A nanobody against an SRPBCC family protein

The target was an SRPBCC family protein from a Chloroflexota bacterium.

Target sequence: MHIVHVATVTDTFRSAPDRIYRVLKGVAEGHGGELEWAEVIDRTGDRLLCDFWTEIQLARGHSFRFRTRETVELDPPFQLHYRHRSGPSRGLAETISIGAASSGLARVTYRAFYASPRRPFSLLFAFFAKPVAHLFMRAHYRELRRSVERSR

Starting nanobody, numbered sequentially along the chain: QVQLQESGGGLVQAGGSLRLSCAASEHTSSGFSMGWFRQAPGKEREFVAAISSTSGSTYYADSVKGRFTISRDNAKRTQYLQMSSLKPEDTAVYYCAAKIGGYRYFSAEDVEYWGQGTQVTVSS

Here is the predicted structure of the unmutated complex.
């Protein structure tokens, strides 16, 4: 198995780490927002099988909507792990880690890796997936910020 | 990329103890968990124990809980499985494993790196 790093995207939030974890857990449990939402297919303890739906707006009313089937391992209090089970992204594994930064701040780190038995395909996937991953994670962090910094 | 090498297997009498070691060729990132599987002749490979690379939290199969202890020395890039109160049913090839993700739901299909295996034989 050849593992290739796809992306690391880090940001800081004016929130306690625990609140960020609860929001992200809620997304995986079906309480997601407009950019991404989940449907829970099955659950065993802190492991969920989910269909995630993502909708990206393009110009002039065009959009892509797609579904990814993923397992989510809830690793309280400060980590979530996602593994893509089907489709063109099968083999992608993602971890969100939440830590304290400074007083009143939390640091959220997204890391994505792609695993394939064939090294050249892993490298090609990572090359094309890097800019997409950064784009999506900036959008997700914008939505997360709205949920944790000023949401009521 | 990561190579895992087991050592410490062998023959031991029932009730005895062994310590298995697994050395990694390079540090795994904070997104990995480490663990052990075993495979007896004619049986499927089964989970034994896992440890989180981040928190050091551990998880054990019910069949070994209370008898086996997994630990890690990050400075040496090595994990250990201390096996005590060994039974003939513990006879198997033991495999070191590394997986991206958590430690509590460690399935063989998610393992990215396997060791070559070390034989443990428990005689009556």
């Amino acid at each position: 198995m050849h593992i290739v790093h796809v992306a690391t995207v880090t940001d800081t939030f004016r929130s306690a780490p625990d609140r960020i974890y609860r929001v992200l857990k809620g997304v995986a449990e079906g309480h997601g927002g407009e950019l991404e939402w989940a449907e829970v297919i099955d659950r065993t303890g802190d492991r969920l099988l989910c269909d995630f739906w993502t909708e990206i707006q393009l110009a002039r009313g065009h959009s892509f909507r797609f579904r990814t089937r993923e397992t989510v391992e809830l690793d309280p209090p400060f980590q979530l792990h996602y593994r893509h089970r089907s489709g063109p992204s099968r083999g992608l594994a993602e971890t969100i880690s939440i830590g304290a930064a400074s007083s009143g701040l939390a640091r959220v780190t997204y890391r994505a890796f792609y695993a394939s038995p064939r090294r050249p395909f892993s490298l090609l996937f990572a090359f094309f997936a890097k800019p997409v991953a950064h784009l999506f994670m900036r959008a997700h962090y914008r939505e997360l910020r709205r949920s944790v910094e000023r949401s009521r | 990329q990561v190579q895992l090498q087991e050592s410490g297997g062998g023959l031991v009498q029932a009730g005895g103890s062994l310590r298995l070691s697994c050395a990694a060729s390079e540090h795994t990132s904070s997104g990995f968990s480490m663990g052990w599987f075993r495979q007896a002749p004619g049986k499927e490979r089964e989970f034994v124990a896992a440890i989180s690379s981040t928190s050091g939290s551990t998880y054990y199969a019910d069949s070994v809980k209370g008898r086996f202890t997994i630990s890690r020395d990050n400075a040496k890039r090595t994990q250990y499985l201390q096996m005590s109160s060994l039974k003939p049913e513990d006879t198997a090839v033991y495999y070191c494993a590394a997986k991206i993700g958590g430690y509590r739901y460690f399935s063989a299909e998610d393992v990215e790196y396997w060791g070559q295996g070390t034989q443990v034989t428990v005689s009556s």

All structures and changes in binding described here were predicted, and none was measured.

The starting nanobody served as the first template. Taken on its own, the substitution K99->T in its CDR3 appeared to disfavor predicted binding strongly. The lysine had formed a salt bridge with target E73, whereas the threonine design could not be placed reliably on the target. Threonine is short and uncharged, so losing the ion pair is a likely explanation. The template was kept.

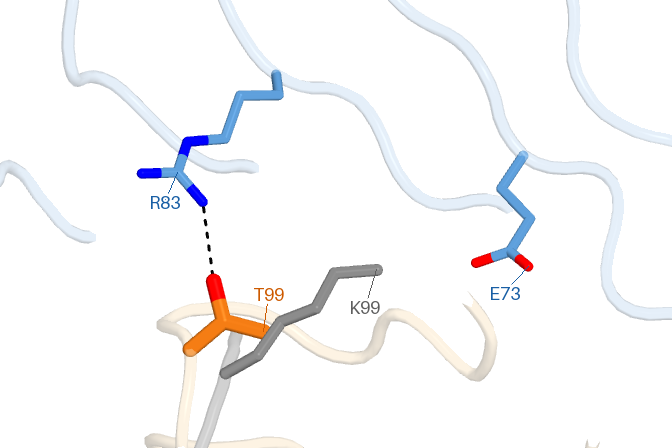
K99->T beside target E73 and R83, with the old side chain in gray, the new one in orange and target residues in blue. Here and below, any dashes link polar atoms that lie close in one sampled model; the text follows the consensus of the predictions, so the two can differ.

The next design combined T54->Y in CDR2 with G101->H and G102->S in CDR3, and was predicted to bind much less readily. In the template, T54 only grazed target Q79, G101 grazed target H81, and the backbone of G102 made a hydrogen bond to target E73. No dependable pose emerged for the variant. Glycine allows close approach and unusual backbone angles, which side chains may have hindered, but no single substitution could be blamed. None was retained.

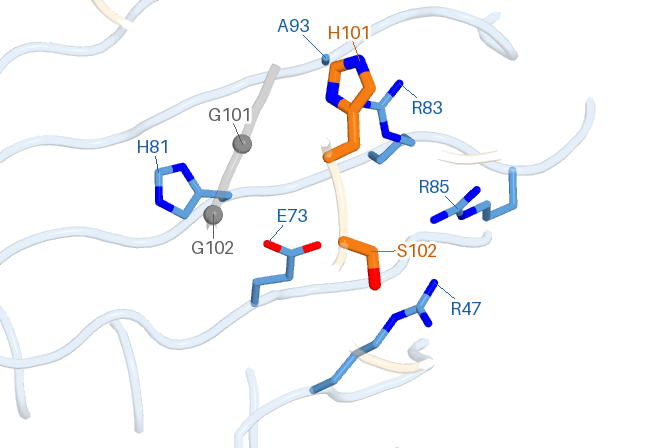
G101->H and G102->S, laid onto the template's pose, near target E73, H81 and R83.

The combination of S53->L in CDR2 with G101->V and E112->D in CDR3 impaired modelled binding. S53 had no persistent contact and G101 only brushed target H81, but E112 lay against target M1 and I3 and formed a salt bridge with R83. Aspartate keeps the charge with a shorter reach, while leucine and valine add bulk. With the new binding geometry uncertain, these possible costs could not be separated, and the template stood.

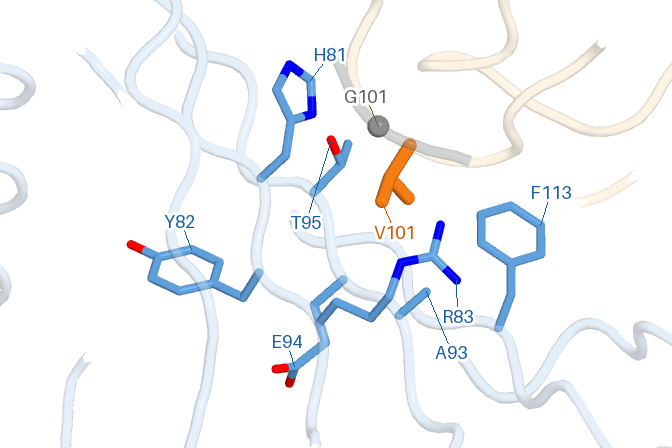
G101->V near target H81, R83, A93 and T95.

Predicted binding after Y105->G in CDR3 deteriorated. The tyrosine had rested against target D46, R47 and E73 and made a hydrogen bond to the backbone of D46. Glycine offers none of that side-chain surface and makes a loop more flexible, which may explain why no convincing complex was obtained. Y105 stayed.

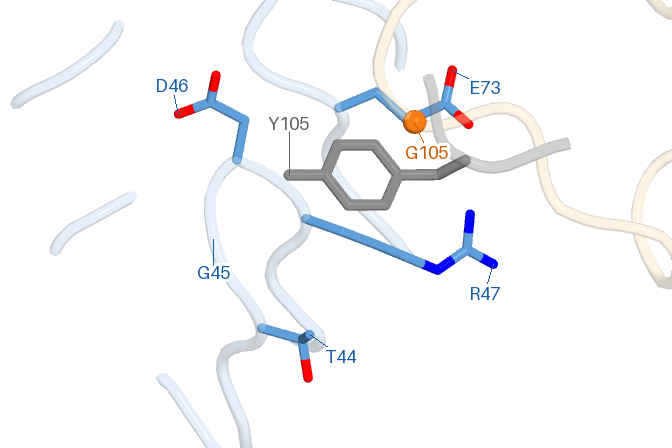
Y105->G beside target D46, R47 and E73.

After G102->M, the binder was expected to hold the target far more loosely than the template did. The glycine backbone had been hydrogen-bonded to target E73, and the methionine design found no well-defined position. A long side chain was probably hard to accommodate where the main chain came so near the target. The glycine was kept.

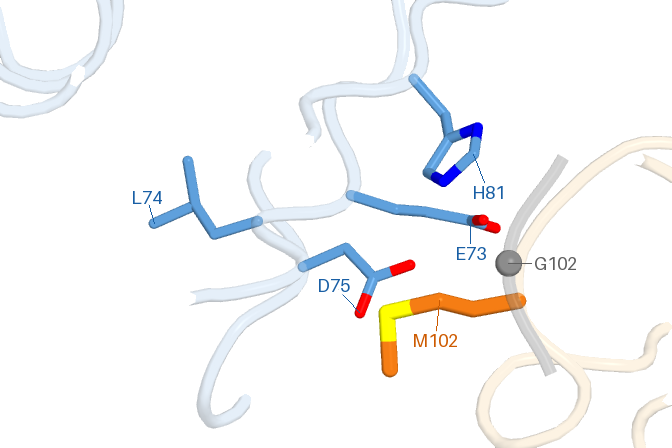
G102->M near target E73, L74, D75 and H81.

By itself, Y113->K at the end of CDR3 appeared to favor predicted binding. The tyrosine had packed against target I3. Lysine preserved that contact and added a hydrogen bond to the backbone of target M1. Elsewhere, binder F32 gained contact with target F113, while binder I100 lost contact with I3. Lysine's hydrocarbon stem and polar tip plausibly suited a site where a nonpolar side chain lies beside accessible backbone. This design became the template.

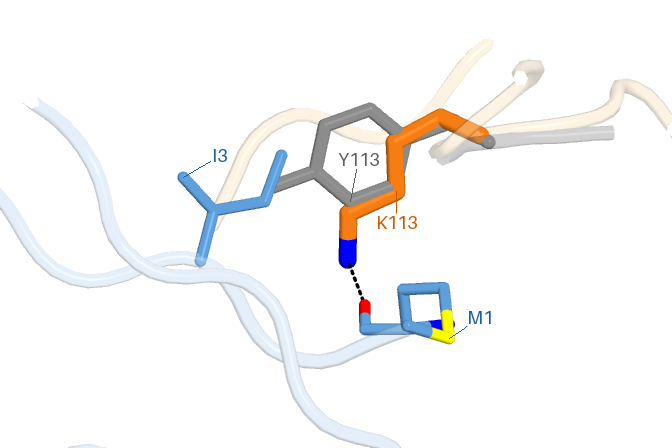
Y113->K beside target M1 and I3.

With S29->D and G31->T in CDR1 and T54->S in CDR2, the binder was predicted to bind more readily. S29 had scarcely reached target F113, but D29 packed against R111 and F113 and formed a salt bridge with R111. G31 had skimmed target H81 and T95, whereas T31 settled against T95 and R111. Position 54 remained at the margin of target Q79. Binder E112 also gained a main-chain hydrogen bond with target M1, and binder D110 lost its salt bridge to R47. The new contacts suggest that CDR1 supplied the benefit, although the substitutions were not tested separately. All three entered the template.

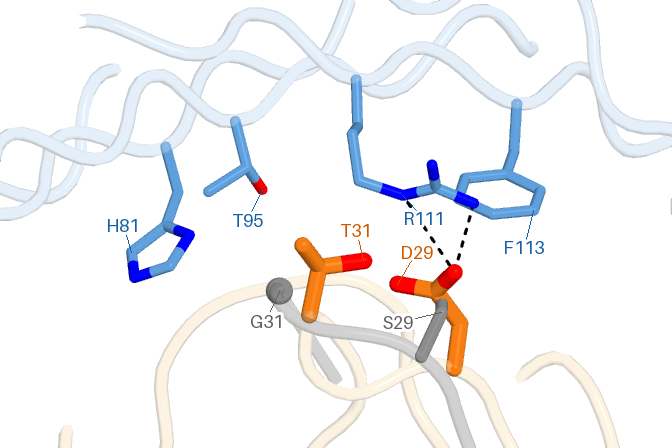
G31->T and S29->D near target H81, T95, R111 and F113.

Substituting G102->N, Y105->F and E112->A together severely impaired computed binding, and left no trustworthy pose. Asparagine added bulk where the glycine backbone met target E73. Phenylalanine kept the ring but lacked the hydroxyl of a tyrosine that had bonded to the backbone of target D46. Alanine could not reproduce the salt bridge from E112 to target R83. Any of these might have contributed, and the template was unchanged.

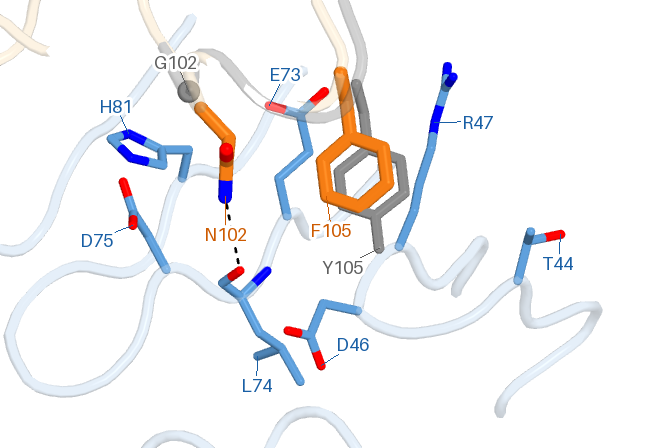
Y105->F and G102->N near target D46, R47, E73 and D75.

Modelled binding after D29->S, R104->Q and Y105->R deteriorated sharply. S29 no longer engaged target R111 or F113. Binder R104 had formed a salt bridge with target D46 and a hydrogen bond to the backbone of L74, but glutamine only brushed D46. R105 made no lasting contact in place of the tyrosine's, perhaps because its charge was unwelcome beside target R47.

The effects spread. Binder T31 and F32 lost their packing on target R111 and F113, respectively, E112 lost its main-chain bond to M1, and K99 came near the like-charged target R83. A new hydrogen bond from binder S54 to target D75 and a restored salt bridge from D110 to R47 evidently did not compensate. The design was set aside.

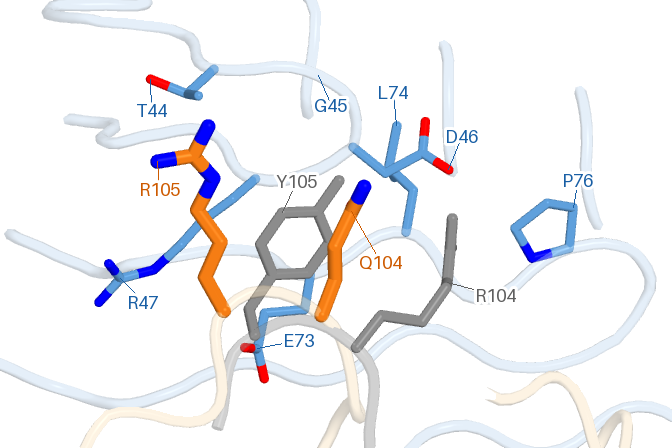
Y105->R and R104->Q near target D46, R47, E73 and L74.

After G102->A, Y103->N and Y105->D, the predicted hold on the target was much looser than the template's. Alanine kept the backbone hydrogen bond to target E73 and packed against E73 and D75, so a methyl group could fit there. N103 lost the tyrosine's faint contact with target D75. D105 only grazed target R47 and E73, giving up the ring's packing and the bond to D46.

Binder D110 again paired with target R47, but K99 now lay near that same positive charge, and the F32 contact with target F113 and the E112 main-chain bond to M1 were lost. Removal of Y105 was a plausible main cause, given its earlier replacement by glycine, but was not isolated here. The template remained.

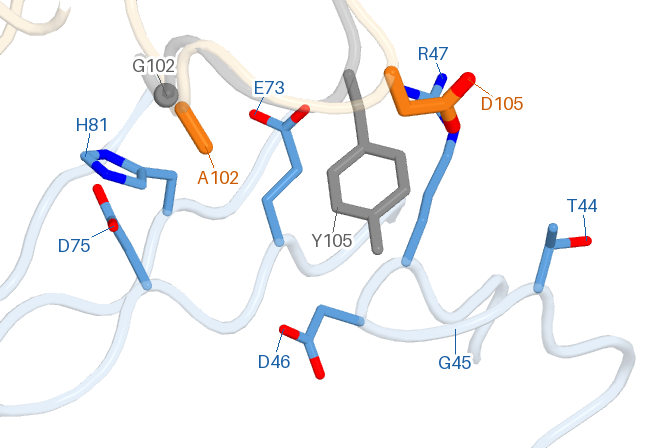
Y105->D and G102->A near target D46, R47, E73 and D75.

On its own, D29->Y appeared to disfavor predicted binding greatly. Aspartate had packed against target R111 and F113 and paired with the arginine's charge. Tyrosine made no sustained contact, and binder E112 lost its main-chain bond to target M1. Although aromatic rings can stack on arginine and phenylalanine, this site seemed to prefer a compact acidic group. D29 was retained.

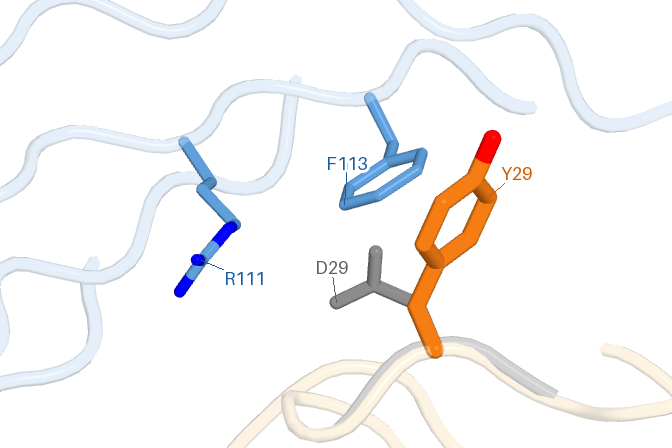
D29->Y beside target R111 and F113.

Carrying T31->G, G101->F and E112->L, the binder was expected to bind far less readily. Glycine removed the side chain that had rested on target T95 and R111. Phenylalanine put a large ring where G101 had lightly met target H81 and T95, and leucine removed the charge that paired with target R83. The complex could not be modelled with confidence, so the individual effects stayed unresolved and the template was kept.

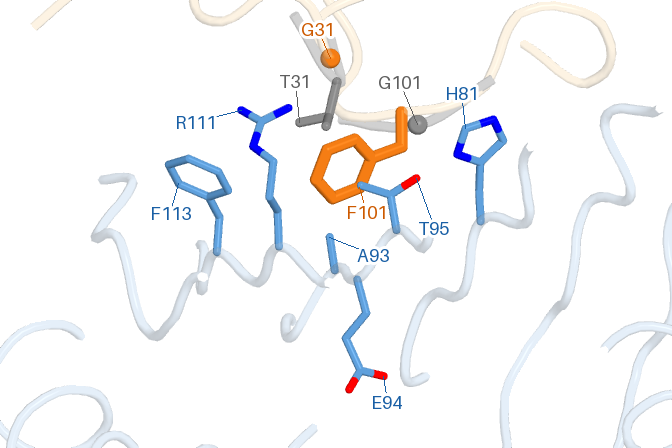
G101->F and T31->G near target H81, A93, T95 and R111.

The substitution F32->I in CDR1 greatly impaired predicted binding. Phenylalanine had packed against target I3 and F113, while isoleucine made no steady contact with the target. Binder E112 also lost both its packing and its main-chain bond with target M1. Both side chains are hydrophobic, so the reach and flat shape of the ring probably mattered. F32 stayed in the template.

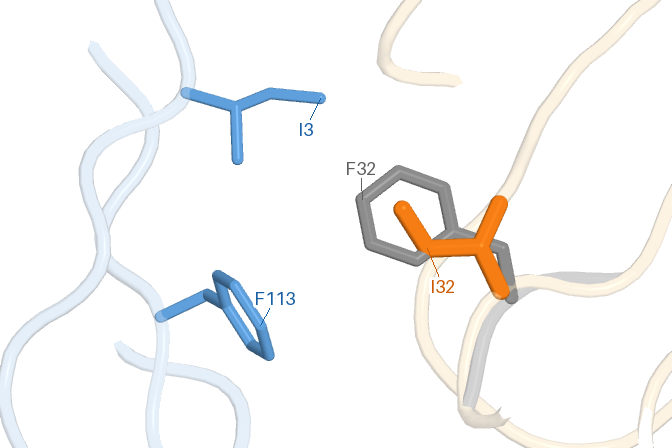
F32->I beside target I3 and F113.

Computed binding after I100->Y, G102->H and E112->I deteriorated steeply, with no reliable placement on the target. I100 had packed on target A93 and F113 while its backbone bonded to R83. Tyrosine may have overfilled that space, histidine may have crowded the approach to target E73, and isoleucine at 112 could not pair with R83. Their shares of the loss were unknown, and none was adopted.

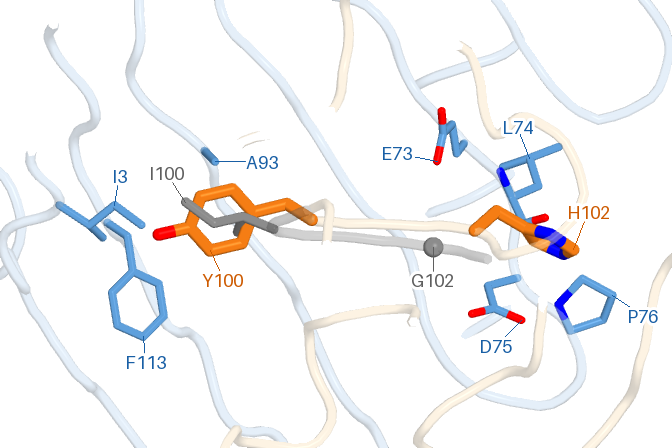
I100->Y and G102->H near target I3, E73, A93 and F113.

After D29->N, F32->N and Y103->L, the binder was predicted to hold on much more loosely than the template. Asparagine at 29 removed the charge facing target R111, and at 32 it replaced the ring lying on target I3 and F113. Y103 had had only a glancing contact with target D75. No credible pose was found. The earlier single substitutions made the CDR1 changes the likelier causes, without proving it, and the template stood.

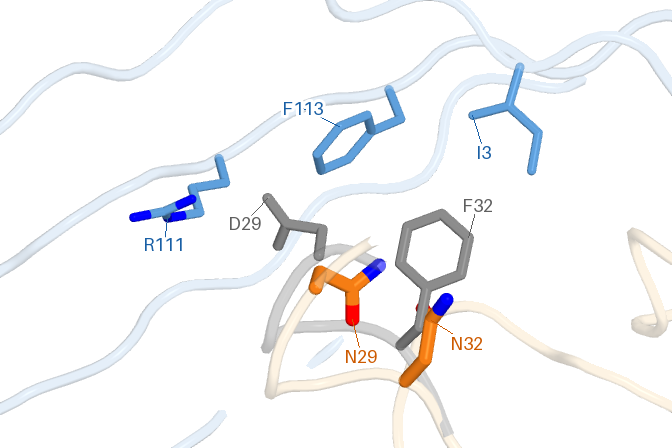
D29->N and F32->N near target I3, R111 and F113.

The best design overall therefore carried S29->D, G31->T, T54->S and Y113->K. It was predicted to bind far better than the starting nanobody, with a confidently modelled interface.

Final sequence: QVQLQESGGGLVQAGGSLRLSCAASEHTDSTFSMGWFRQAPGKEREFVAAISSSSGSTYYADSVKGRFTISRDNAKRTQYLQMSSLKPEDTAVYYCAAKIGGYRYFSAEDVEKWGQGTQVTVSS

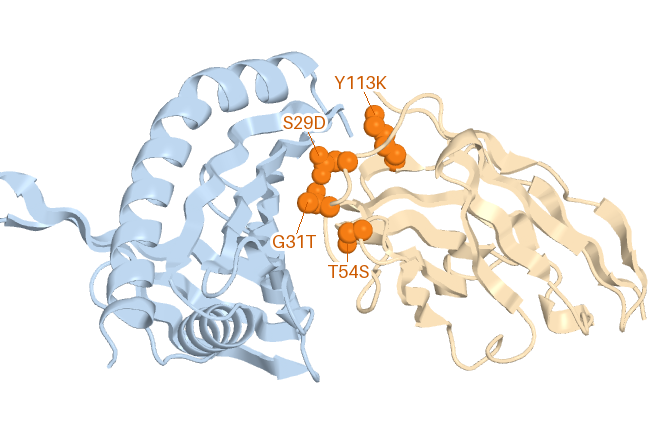
The final complex, with the target in pale blue, the binder in pale orange and side chains that differ from the start as orange spheres.

The predictions favored a binder that combined well-placed charges with closely fitted packing. In CDR1, they favored a compact acid at 29 facing target R111 and an aromatic ring at 32 on target I3 and F113. In CDR3, they favored lysine at 99 for target E73, glycine at 102 for a close backbone approach to E73, tyrosine at 105 across target D46 and R47, and lysine at 113 beside target M1 and I3. Single substitutions supported each of these choices.

Other preferences rested only on contacts and combined substitutions: threonine at 31 against target T95 and R111, isoleucine at 100 on target A93 and F113, glycine at 101, arginine at 104 for target D46, and glutamate at 112 for target R83. Binder E109 and D110, never varied, also paired with target R85, and D110 with R83. The predictions argued against adding bulk at the CDR3 glycines, removing the charges that formed salt bridges, and replacing the rings at 32 and 105, even, at 32, with another hydrophobic side chain.